The surface covered by the binder, a nanobody, was a patch of short strands and loops on a DUF5666 domain-containing protein from Verrucomicrobiota, where nonpolar side chains lay among polar and charged ones. All structures and outcomes here come from prediction, and none was measured.

Target sequence: MNLIYGEIVEVEVEDGMRFGNVTVSGAMKKVSLDLVQDVKKGDKVLLCDGVAIAKSNDSQITNFGNHVLGDSR

Starting binder: EVQLVESGGGLVQPGGSLRLSCAASGRTDSVFFMGWYRQAPGKGRELVAGIVYSDNEIGYADSVKGRFTISRDNAKNTLYLQMNSLRPEDTAVYYCAFAIRTDKGGGFRTFPYWGQGTLVTVSS

Predicted complex (target, then binder):
């Protein structure tokens, strides 16, 4: 699964867990928000499969999932 | 259930190096993401470096790129963070996190597992 960016449309709490409905290239995807803090509608997040692993603007990891400079094997 | 134990934190001068370790035990066969996060005083928790297990893709925060190296030892179920050229702004509690995938009724559900944290202080 590739790392991709999505934009938060809605944050939900379901059984005590935080989920986000995010858009990815026009498609809606439900993802876990348990690894990120203080996300809200309009925030961009870096997604790994079904989990947000970072906020784009908060952590300065803007190109993590695009294999831009600094990736290593 | 996964248990994570971090080690390797401490006090170091600017320009110094530290190596953090995160030993994982329990069910690690469903892990799909491993990462190091840090939380500096008065700030939110941020991703520093991560490995996506399916493709062995590795990424770094811009602030640590070129100075930090994430790696893992599959035989020991251990995640490492080699931190070189440390700066005062790297001072934080560092946490390892594993994300596991579980399938519950028509959707994937992820659960993070966090270590207790290890303090890194870079004092000028």
């Amino acid at each position: 699964m590739n790392l991709i960016y999505g934009e938060i449309v809605e944050v939900e709490v379901e059984d005590g867990m935080r989920f986000g409905n995010v858009t990815v290239s026009g498609a809606m995807k439900k993802v876990s928000l348990d690894l990120v803090q203080d996300v809200k509608k309009g925030d961009k997040v870096l997604l790994c499969d079904g989990v947000a692993i970072a906020k784009s603007n908060d952590s300065q990891i803007t190109n993590f999932g695009n294999h831009v400079l600094g990736d290593s094997r | 259930e996964v248990q994570l134990v971090e080690s390797g934190g401490g006090l170091v001068q600017p320009g110094g190096s530290l190596r953090l370790s995160c030993a994982a035990s329990g069910r690690t066969d469903s892990v799909f993401f491993m990462g190091w996060y840090r939380q500096a005083p008065g700030k939110g928790r941020e991703l520093v470096a991560g490995i996506v297990y399916s493709d062995n893709e590795i990424g770094y925060a811009d602030s640590v790129k070129g100075r930090f190296t994430i790696s893992r030892d599959n035989a020991k179920n251990t995640l490492y963070l080699q931190m070189n050229s440390l700066r005062p702004e790297d001072t934080a509690v560092y946490y390892c996190a594993f994300a596991i995938r579980t399938d519950k009724g028509g959707g994937f559900r992820t659960f993070p597992y966090w270590g207790q944290g290890t303090l890194v202080t870079v004092s000028s």

Residues are numbered sequentially along each chain, without an antibody numbering scheme. At the start, the binder's CDR1 lay against target C48, D49, V51 and I53, CDR2 reached target L3, C48 and H67, and CDR3 met target D34, L35, D49 and V51. Each trial altered the working design, the best so far, and was compared with it. Substitutions always refer to the binder.

Trial 1 made E57I in CDR2, where the glutamate had hydrogen-bonded to target H67 and rested against it. The substitution was predicted to be an improvement and was kept. Isoleucine gave up the hydrogen bond but stayed against H67 and added target F64. A nonpolar side chain probably suited these rings better than a charge, which is costly to shield from water.

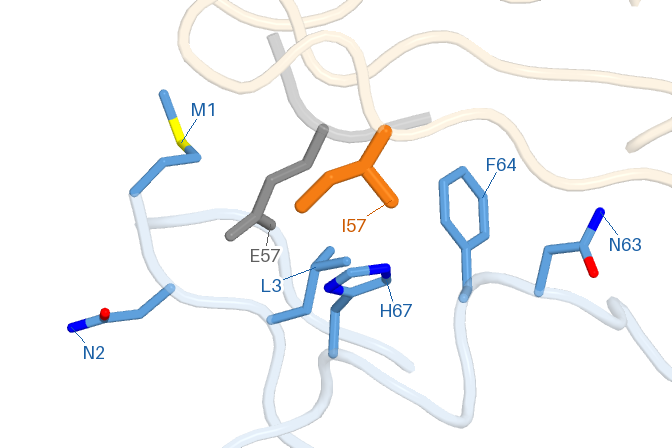
E57I near target L3, F64 and H67, with the old side chain gray, the new one orange and target residues blue. The close-ups each come from a single predicted structure, whose polar contacts are dashed; only those that persist from model to model count as bonds in the text.

Trial 2 combined F32W, G59I and F108S. F32 in CDR1 had lain against target C48, D49 and V51, G59 in CDR2 had grazed target I61, N63 and F64, and F108 in CDR3 had covered target D49, G50 and V51. With these introduced, modelled binding weakened, and they were dropped. The binder shifted, W32 lost D49, I59 met target L3, and S108 made no lasting contact. Losing the ring at 108 or adding bulk elsewhere could each have contributed.

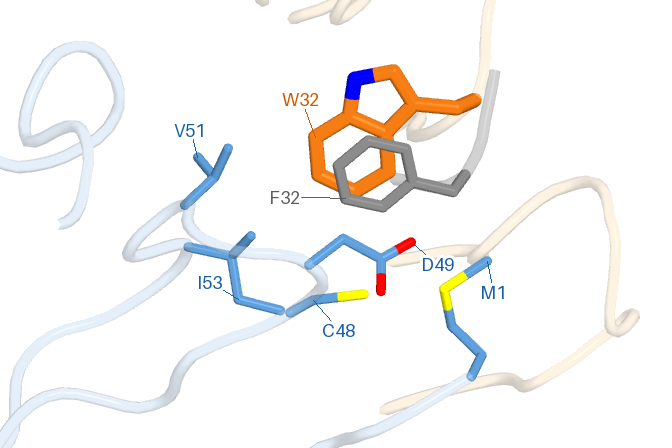
F32W beside target C48, D49 and V51.

Trial 3 tried G50H, I57W and F108Y. G50 in CDR2 had only brushed target F64, I57 had contacted target F64 and H67, and F108 had covered target D49 through V51. Afterward the binder was predicted to bind more loosely, so none was kept. In a shifted pose, W57 lay against target M1, H50 made only glancing contacts, and Y108 had no stable partner. Together the larger side chains may have been too bulky for the earlier fit.

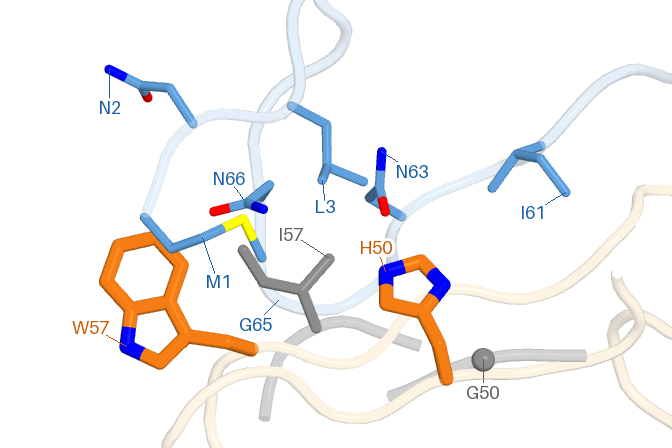
I57W and G50H near target M1, L3, I61 and N63.

Trial 4 brought V52M, G59A and T110Y. V52 in CDR2 had touched target L3, C48 and F64, while G59 had grazed target I61, N63 and F64. T110 in CDR3 had hydrogen-bonded to target D34 and contacted target L35 and V51. The set was predicted to benefit binding and became the working design. The binder resettled, with M52 on C48 and A59 still making little contact. Y110 lay across target D49, G50 and V51 and hydrogen-bonded to D49, while binder I58 gained a backbone bond to target H67. Tyrosine plausibly helped, since its ring can cover the space over a glycine while its hydroxyl serves an acid, but its share was not isolated.

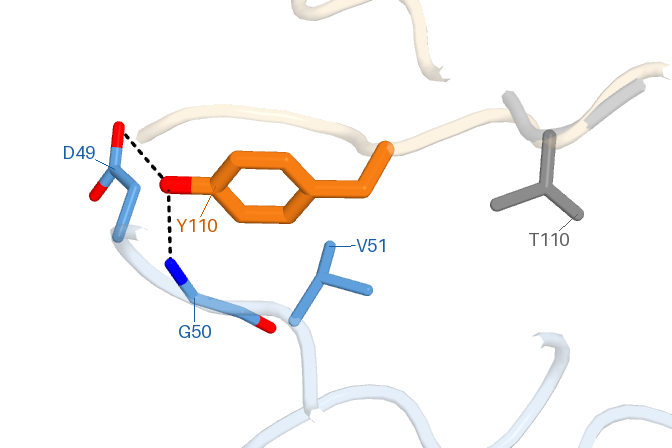
T110Y beside target D49, G50 and V51, with the old binder laid onto the new pose.

Trial 5 tested I58T in CDR2. The isoleucine had rested on target H67 and L69 while bonding to H67 backbone to backbone. Carrying threonine, the binder was expected to attach less firmly, and I58 stayed. The pose moved, and T58 hydrogen-bonded to the backbone of target F64 instead. The new bonds apparently did not repay the packing lost in this pose.

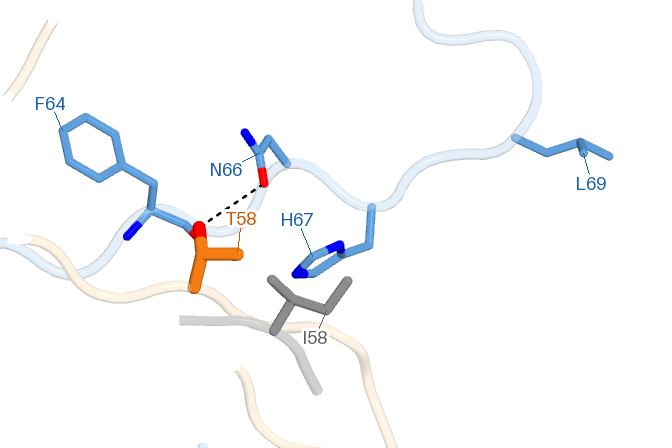
I58T among target F64, N66, H67 and L69.

Trial 6 joined F32I, M34K and R101K. F32 had contacted target C48, D49 and V51, M34 in CDR1 had no regular partner, and R101 in CDR3 had formed a salt bridge with target D49. Predicted binding got better, and all three were carried forward. I32 retained C48 and D49, K34 just reached target R73, and K101 kept the salt bridge while also lying against D49. As the binder shifted, its S54 bonded to the D49 backbone, its I57 met target L3, and its I58 exchanged the backbone bond with target H67 for one with F64. A closer fit around D49 may explain the gain, though no single substitution could be credited.

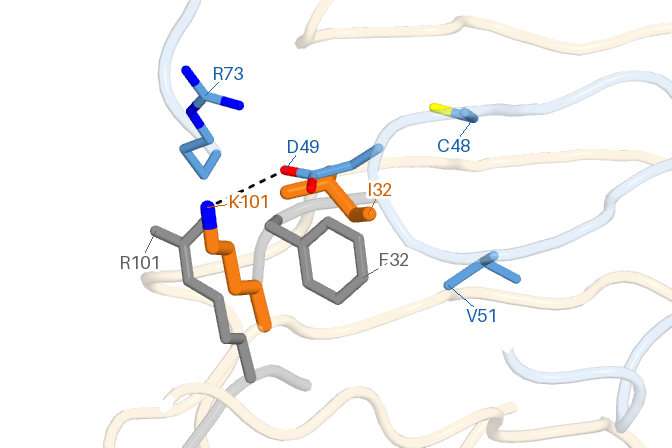
F32I and R101K near target C48, D49 and V51.

Trial 7 made N56G in CDR2, removing a side chain that had leaned on target H67. It was predicted to be a wash and was not adopted. Glycine only skimmed target N66, H67 and L69, suggesting that the asparagine's contact had been worth little.

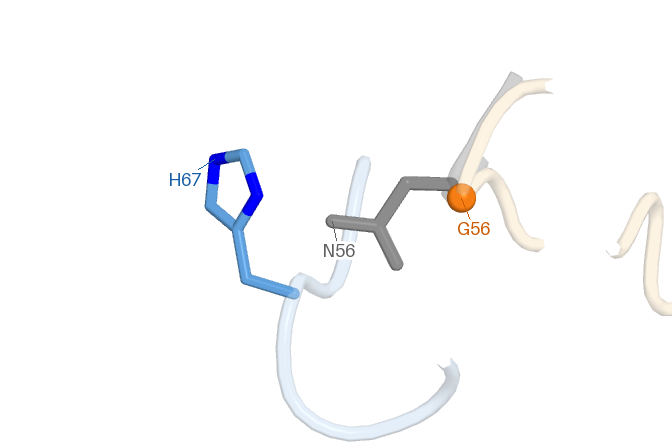
N56G beside target H67.

Trial 8 combined A59G, Y110L and F111R. A59 had grazed target I61 and T62, Y110 had covered target D49 through V51 and bonded to D49, and F111 in CDR3 had rested on target M17. With these introduced, computed binding weakened sharply, and the set was discarded. G59 remained marginal, L110 kept G50 and V51 but lost D49, and R111 found no steady partner. Binder S54 also lost its bond to D49. Leucine has no hydroxyl to offer an acid, so the thinner hold on D49 was a plausible cause.

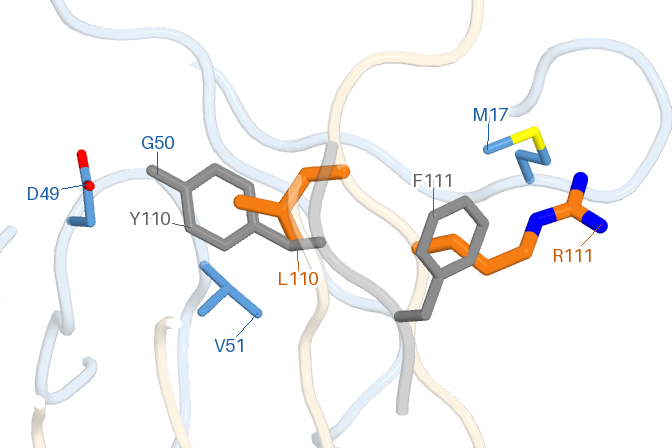
Y110L and F111R with target M17, D49, G50 and V51.

Trial 9 tried D29Q, S54T and I58N. D29 in CDR1 had brushed target R73, S54 in CDR2 had bonded to the backbone of target D49, and I58 had paired with the backbone of target F64 while touching H67. The binder was predicted to bind about as before, and the working design stood. Q29 made no lasting contact, T54 lay against D49 without the bond, and N58 kept both of isoleucine's interactions. In this pose, unlike the one tested with I58T, position 58 seemed to work mainly through its backbone.

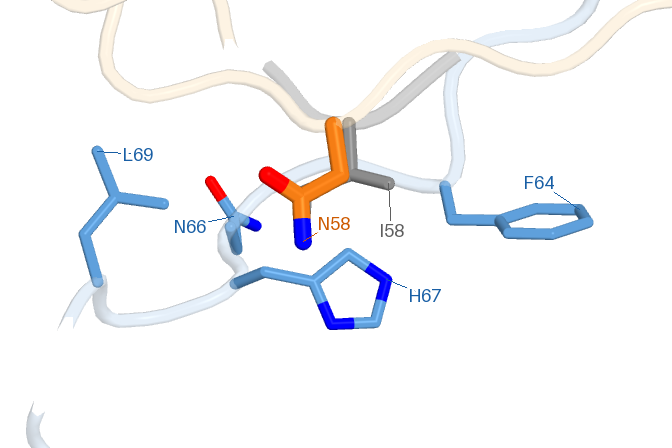
I58N near target F64, N66, H67 and L69.

Trial 10 took A59G alone, at a residue with only faint contact to target I61 and T62. It was predicted to be neutral for binding, and alanine stayed. Glycine grazed the same residues and target F64. Nearby hydrogen bonds formed, while binder F111 lost target M17. This suggested that the large loss in trial 8 had come from the CDR3 substitutions.

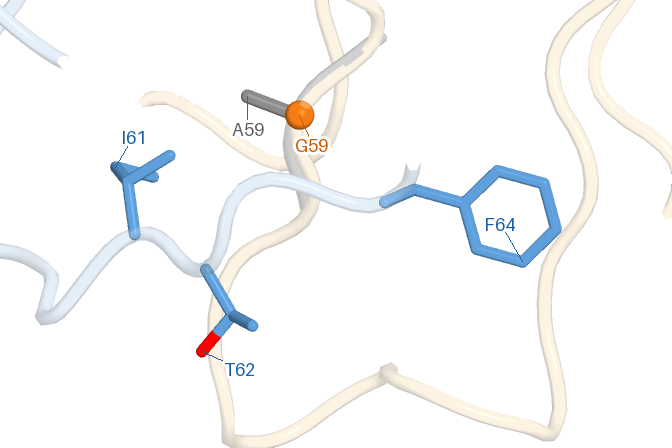
A59G near target I61, T62 and F64.

Trial 11 made F33K in CDR1, where the ring had nestled against target L35, C48 and I53. Carrying lysine, the binder was expected to attach far less firmly, and F33 was retained. The variant could not be placed on the target with confidence, so its contacts were unknown. It had probably lost an anchor, since a flexible, charged side chain is a poor match for a nonpolar patch.

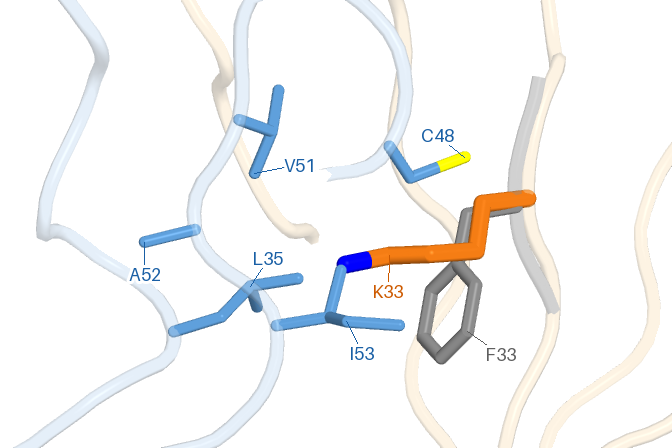
F33K near target L35, C48 and I53, with the variant laid onto the earlier design's pose.

Trial 12 grouped T28I, D29E and Y53F. T28 and D29 in CDR1 had skimmed target R73, and Y53 in CDR2 had rested against it. Predicted binding stayed about where it was, and none was adopted. No new residue held a steady contact, and binder S54 lost its bond to target D49. Both that bond and the contact with R73 appeared dispensable.

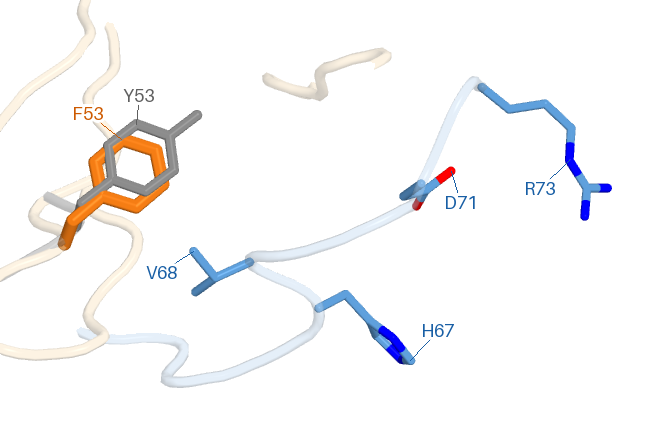
Y53F near target H67, V68, D71 and R73.

Trial 13 made F33N, again replacing the ring that sat on target L35, C48 and I53. It was predicted to be a major setback and was rejected. The model offered no reliable placement. Because asparagine is uncharged, the shared problem with lysine was probably the loss of a large nonpolar side chain.

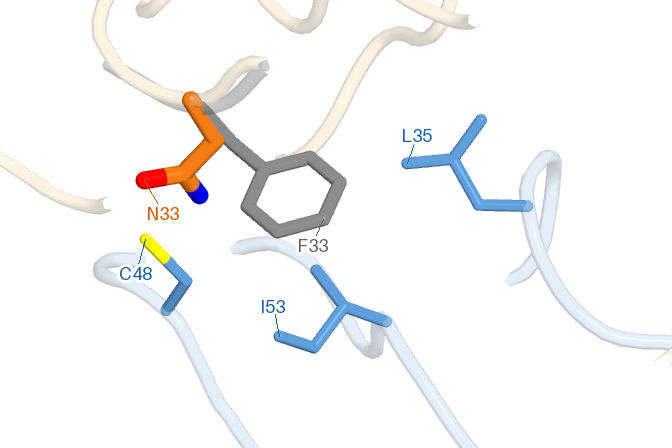
F33N near target L35, C48 and I53, with the variant laid onto the earlier design's pose.

Trial 14 combined M52H, Y53N and Y110D. M52 had contacted target L3, C48 and I53, Y53 had touched target R73, and Y110 had spanned target D49 through V51. With these introduced, modelled binding weakened greatly, and they were dropped. In a shifted pose, H52 bonded to D49 and kept C48 but left L3 and I53, N53 had no stable partner, and D110 touched target S32 and V51. Lost nonpolar packing and a negative charge near D49 were both plausible causes.

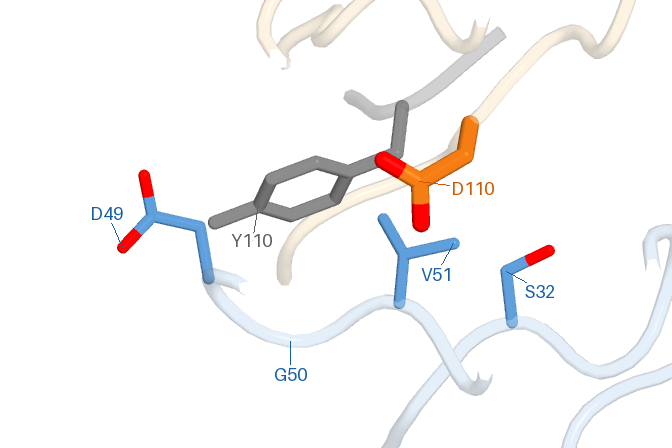
Y110D with target S32, D49, G50 and V51.

Trial 15 tried V31S, I51R and D55E. V31 in CDR1 had grazed target R73. In CDR2, I51 had no regular partner and D55 had lightly touched target M1, I4 and L47 through D49. The binder was predicted to bind much as before, so the working design remained. S31 made no lasting contact, R51 reached target V68, and E55 lay against C48 and bonded to the D49 backbone. The contacts did not explain why these additions brought no gain.

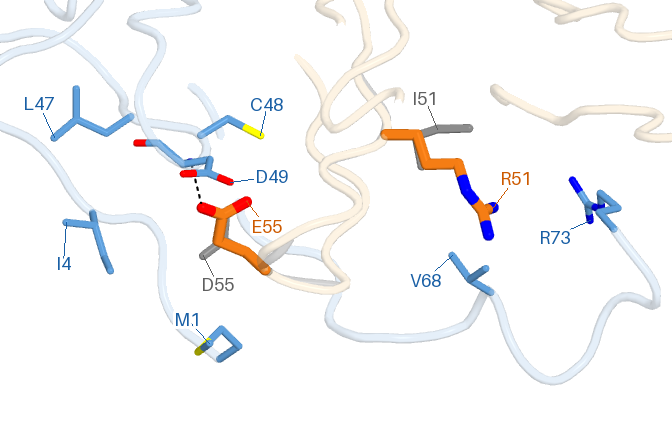
D55E and I51R near target C48, D49 and V68.

Trial 16 joined I32F, A59G and Y110R. I32 had touched target C48 and D49, A59 had brushed target I61 and T62, and Y110 had covered target D49 through V51. The set was predicted to be strongly detrimental and was discarded. F32 regained V51 and G59 skimmed target F64, but R110 held no steady contact despite a charge complementary to D49. Binder I58 also lost its backbone bond to F64. Every replacement of Y110 had accompanied a large predicted loss, which pointed to the tyrosine, although it was never changed alone.

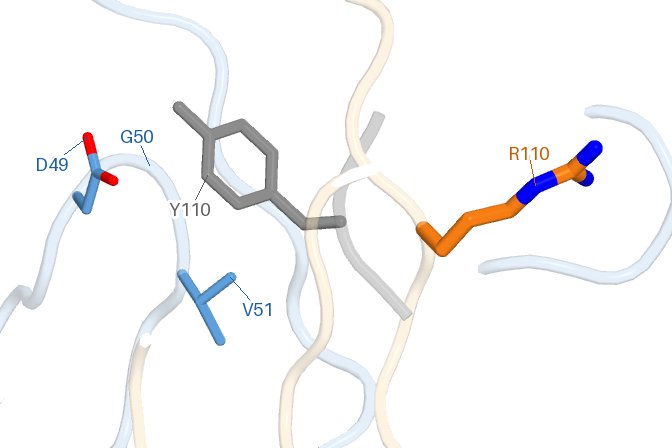
Y110R near target D49, G50 and V51.

Trial 17 made F111W, enlarging the ring that had rested on target M17. Carrying it, the binder was expected to attach with about equal firmness, and F111 stayed. Tryptophan made no lasting contact, and binder R45 lost its packing against target Q37. The M17 contact therefore seemed minor, further implicating Y110L in trial 8.

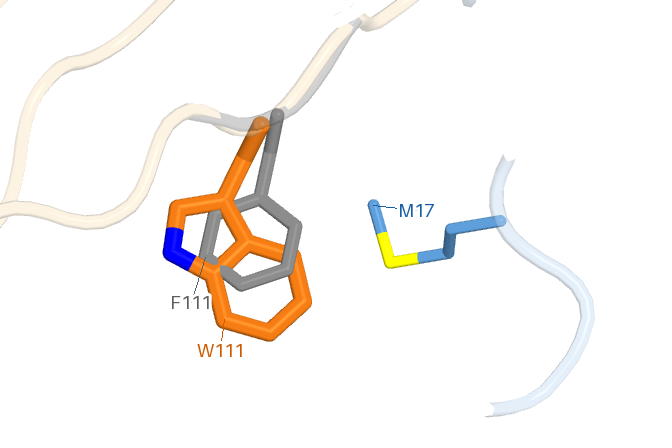
F111W near target M17.

The best design overall came from trial 6 and carried F32I, M34K, V52M, E57I, G59A, R101K and T110Y. It was predicted to bind far better than the starting binder, with a confidently modelled interface.

Final binder: EVQLVESGGGLVQPGGSLRLSCAASGRTDSVIFKGWYRQAPGKGRELVAGIMYSDNIIAYADSVKGRFTISRDNAKNTLYLQMNSLRPEDTAVYYCAFAIKTDKGGGFRYFPYWGQGTLVTVSS

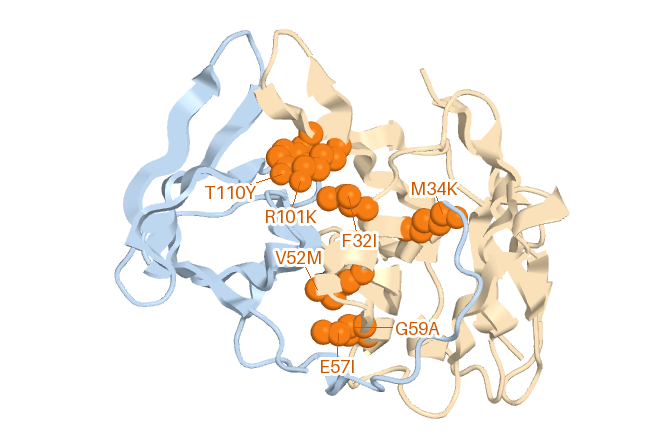
The final complex, with the target pale blue, the binder pale orange and side chains that differ from the start shown as orange spheres.

The predictions favored a binder that covered the nonpolar patch at target L35, C48 and I53 with a large hydrophobic side chain, here F33. Beside it they favored medium-sized nonpolar residues at binder positions 32, 52 and 57, and around target D49 a lysine at 101 and a tyrosine at 110 that also covered G50 and V51. Only positions 33 and 57 among these were tested singly. Binder positions 58, 60 and 62 paired with the backbone of target F64, T62 and Q60, while framework Y37, R45, L47 and W114 supplied contacts that no substitution tested directly.

The predictions argued most clearly against polar or charged residues at binder position 33, and less directly against replacing Y110 or putting tryptophan at 32 or 57. Changes at binder positions 28, 29, 31 and 56, or to the contacts with target M17 and R73, offered little predicted gain.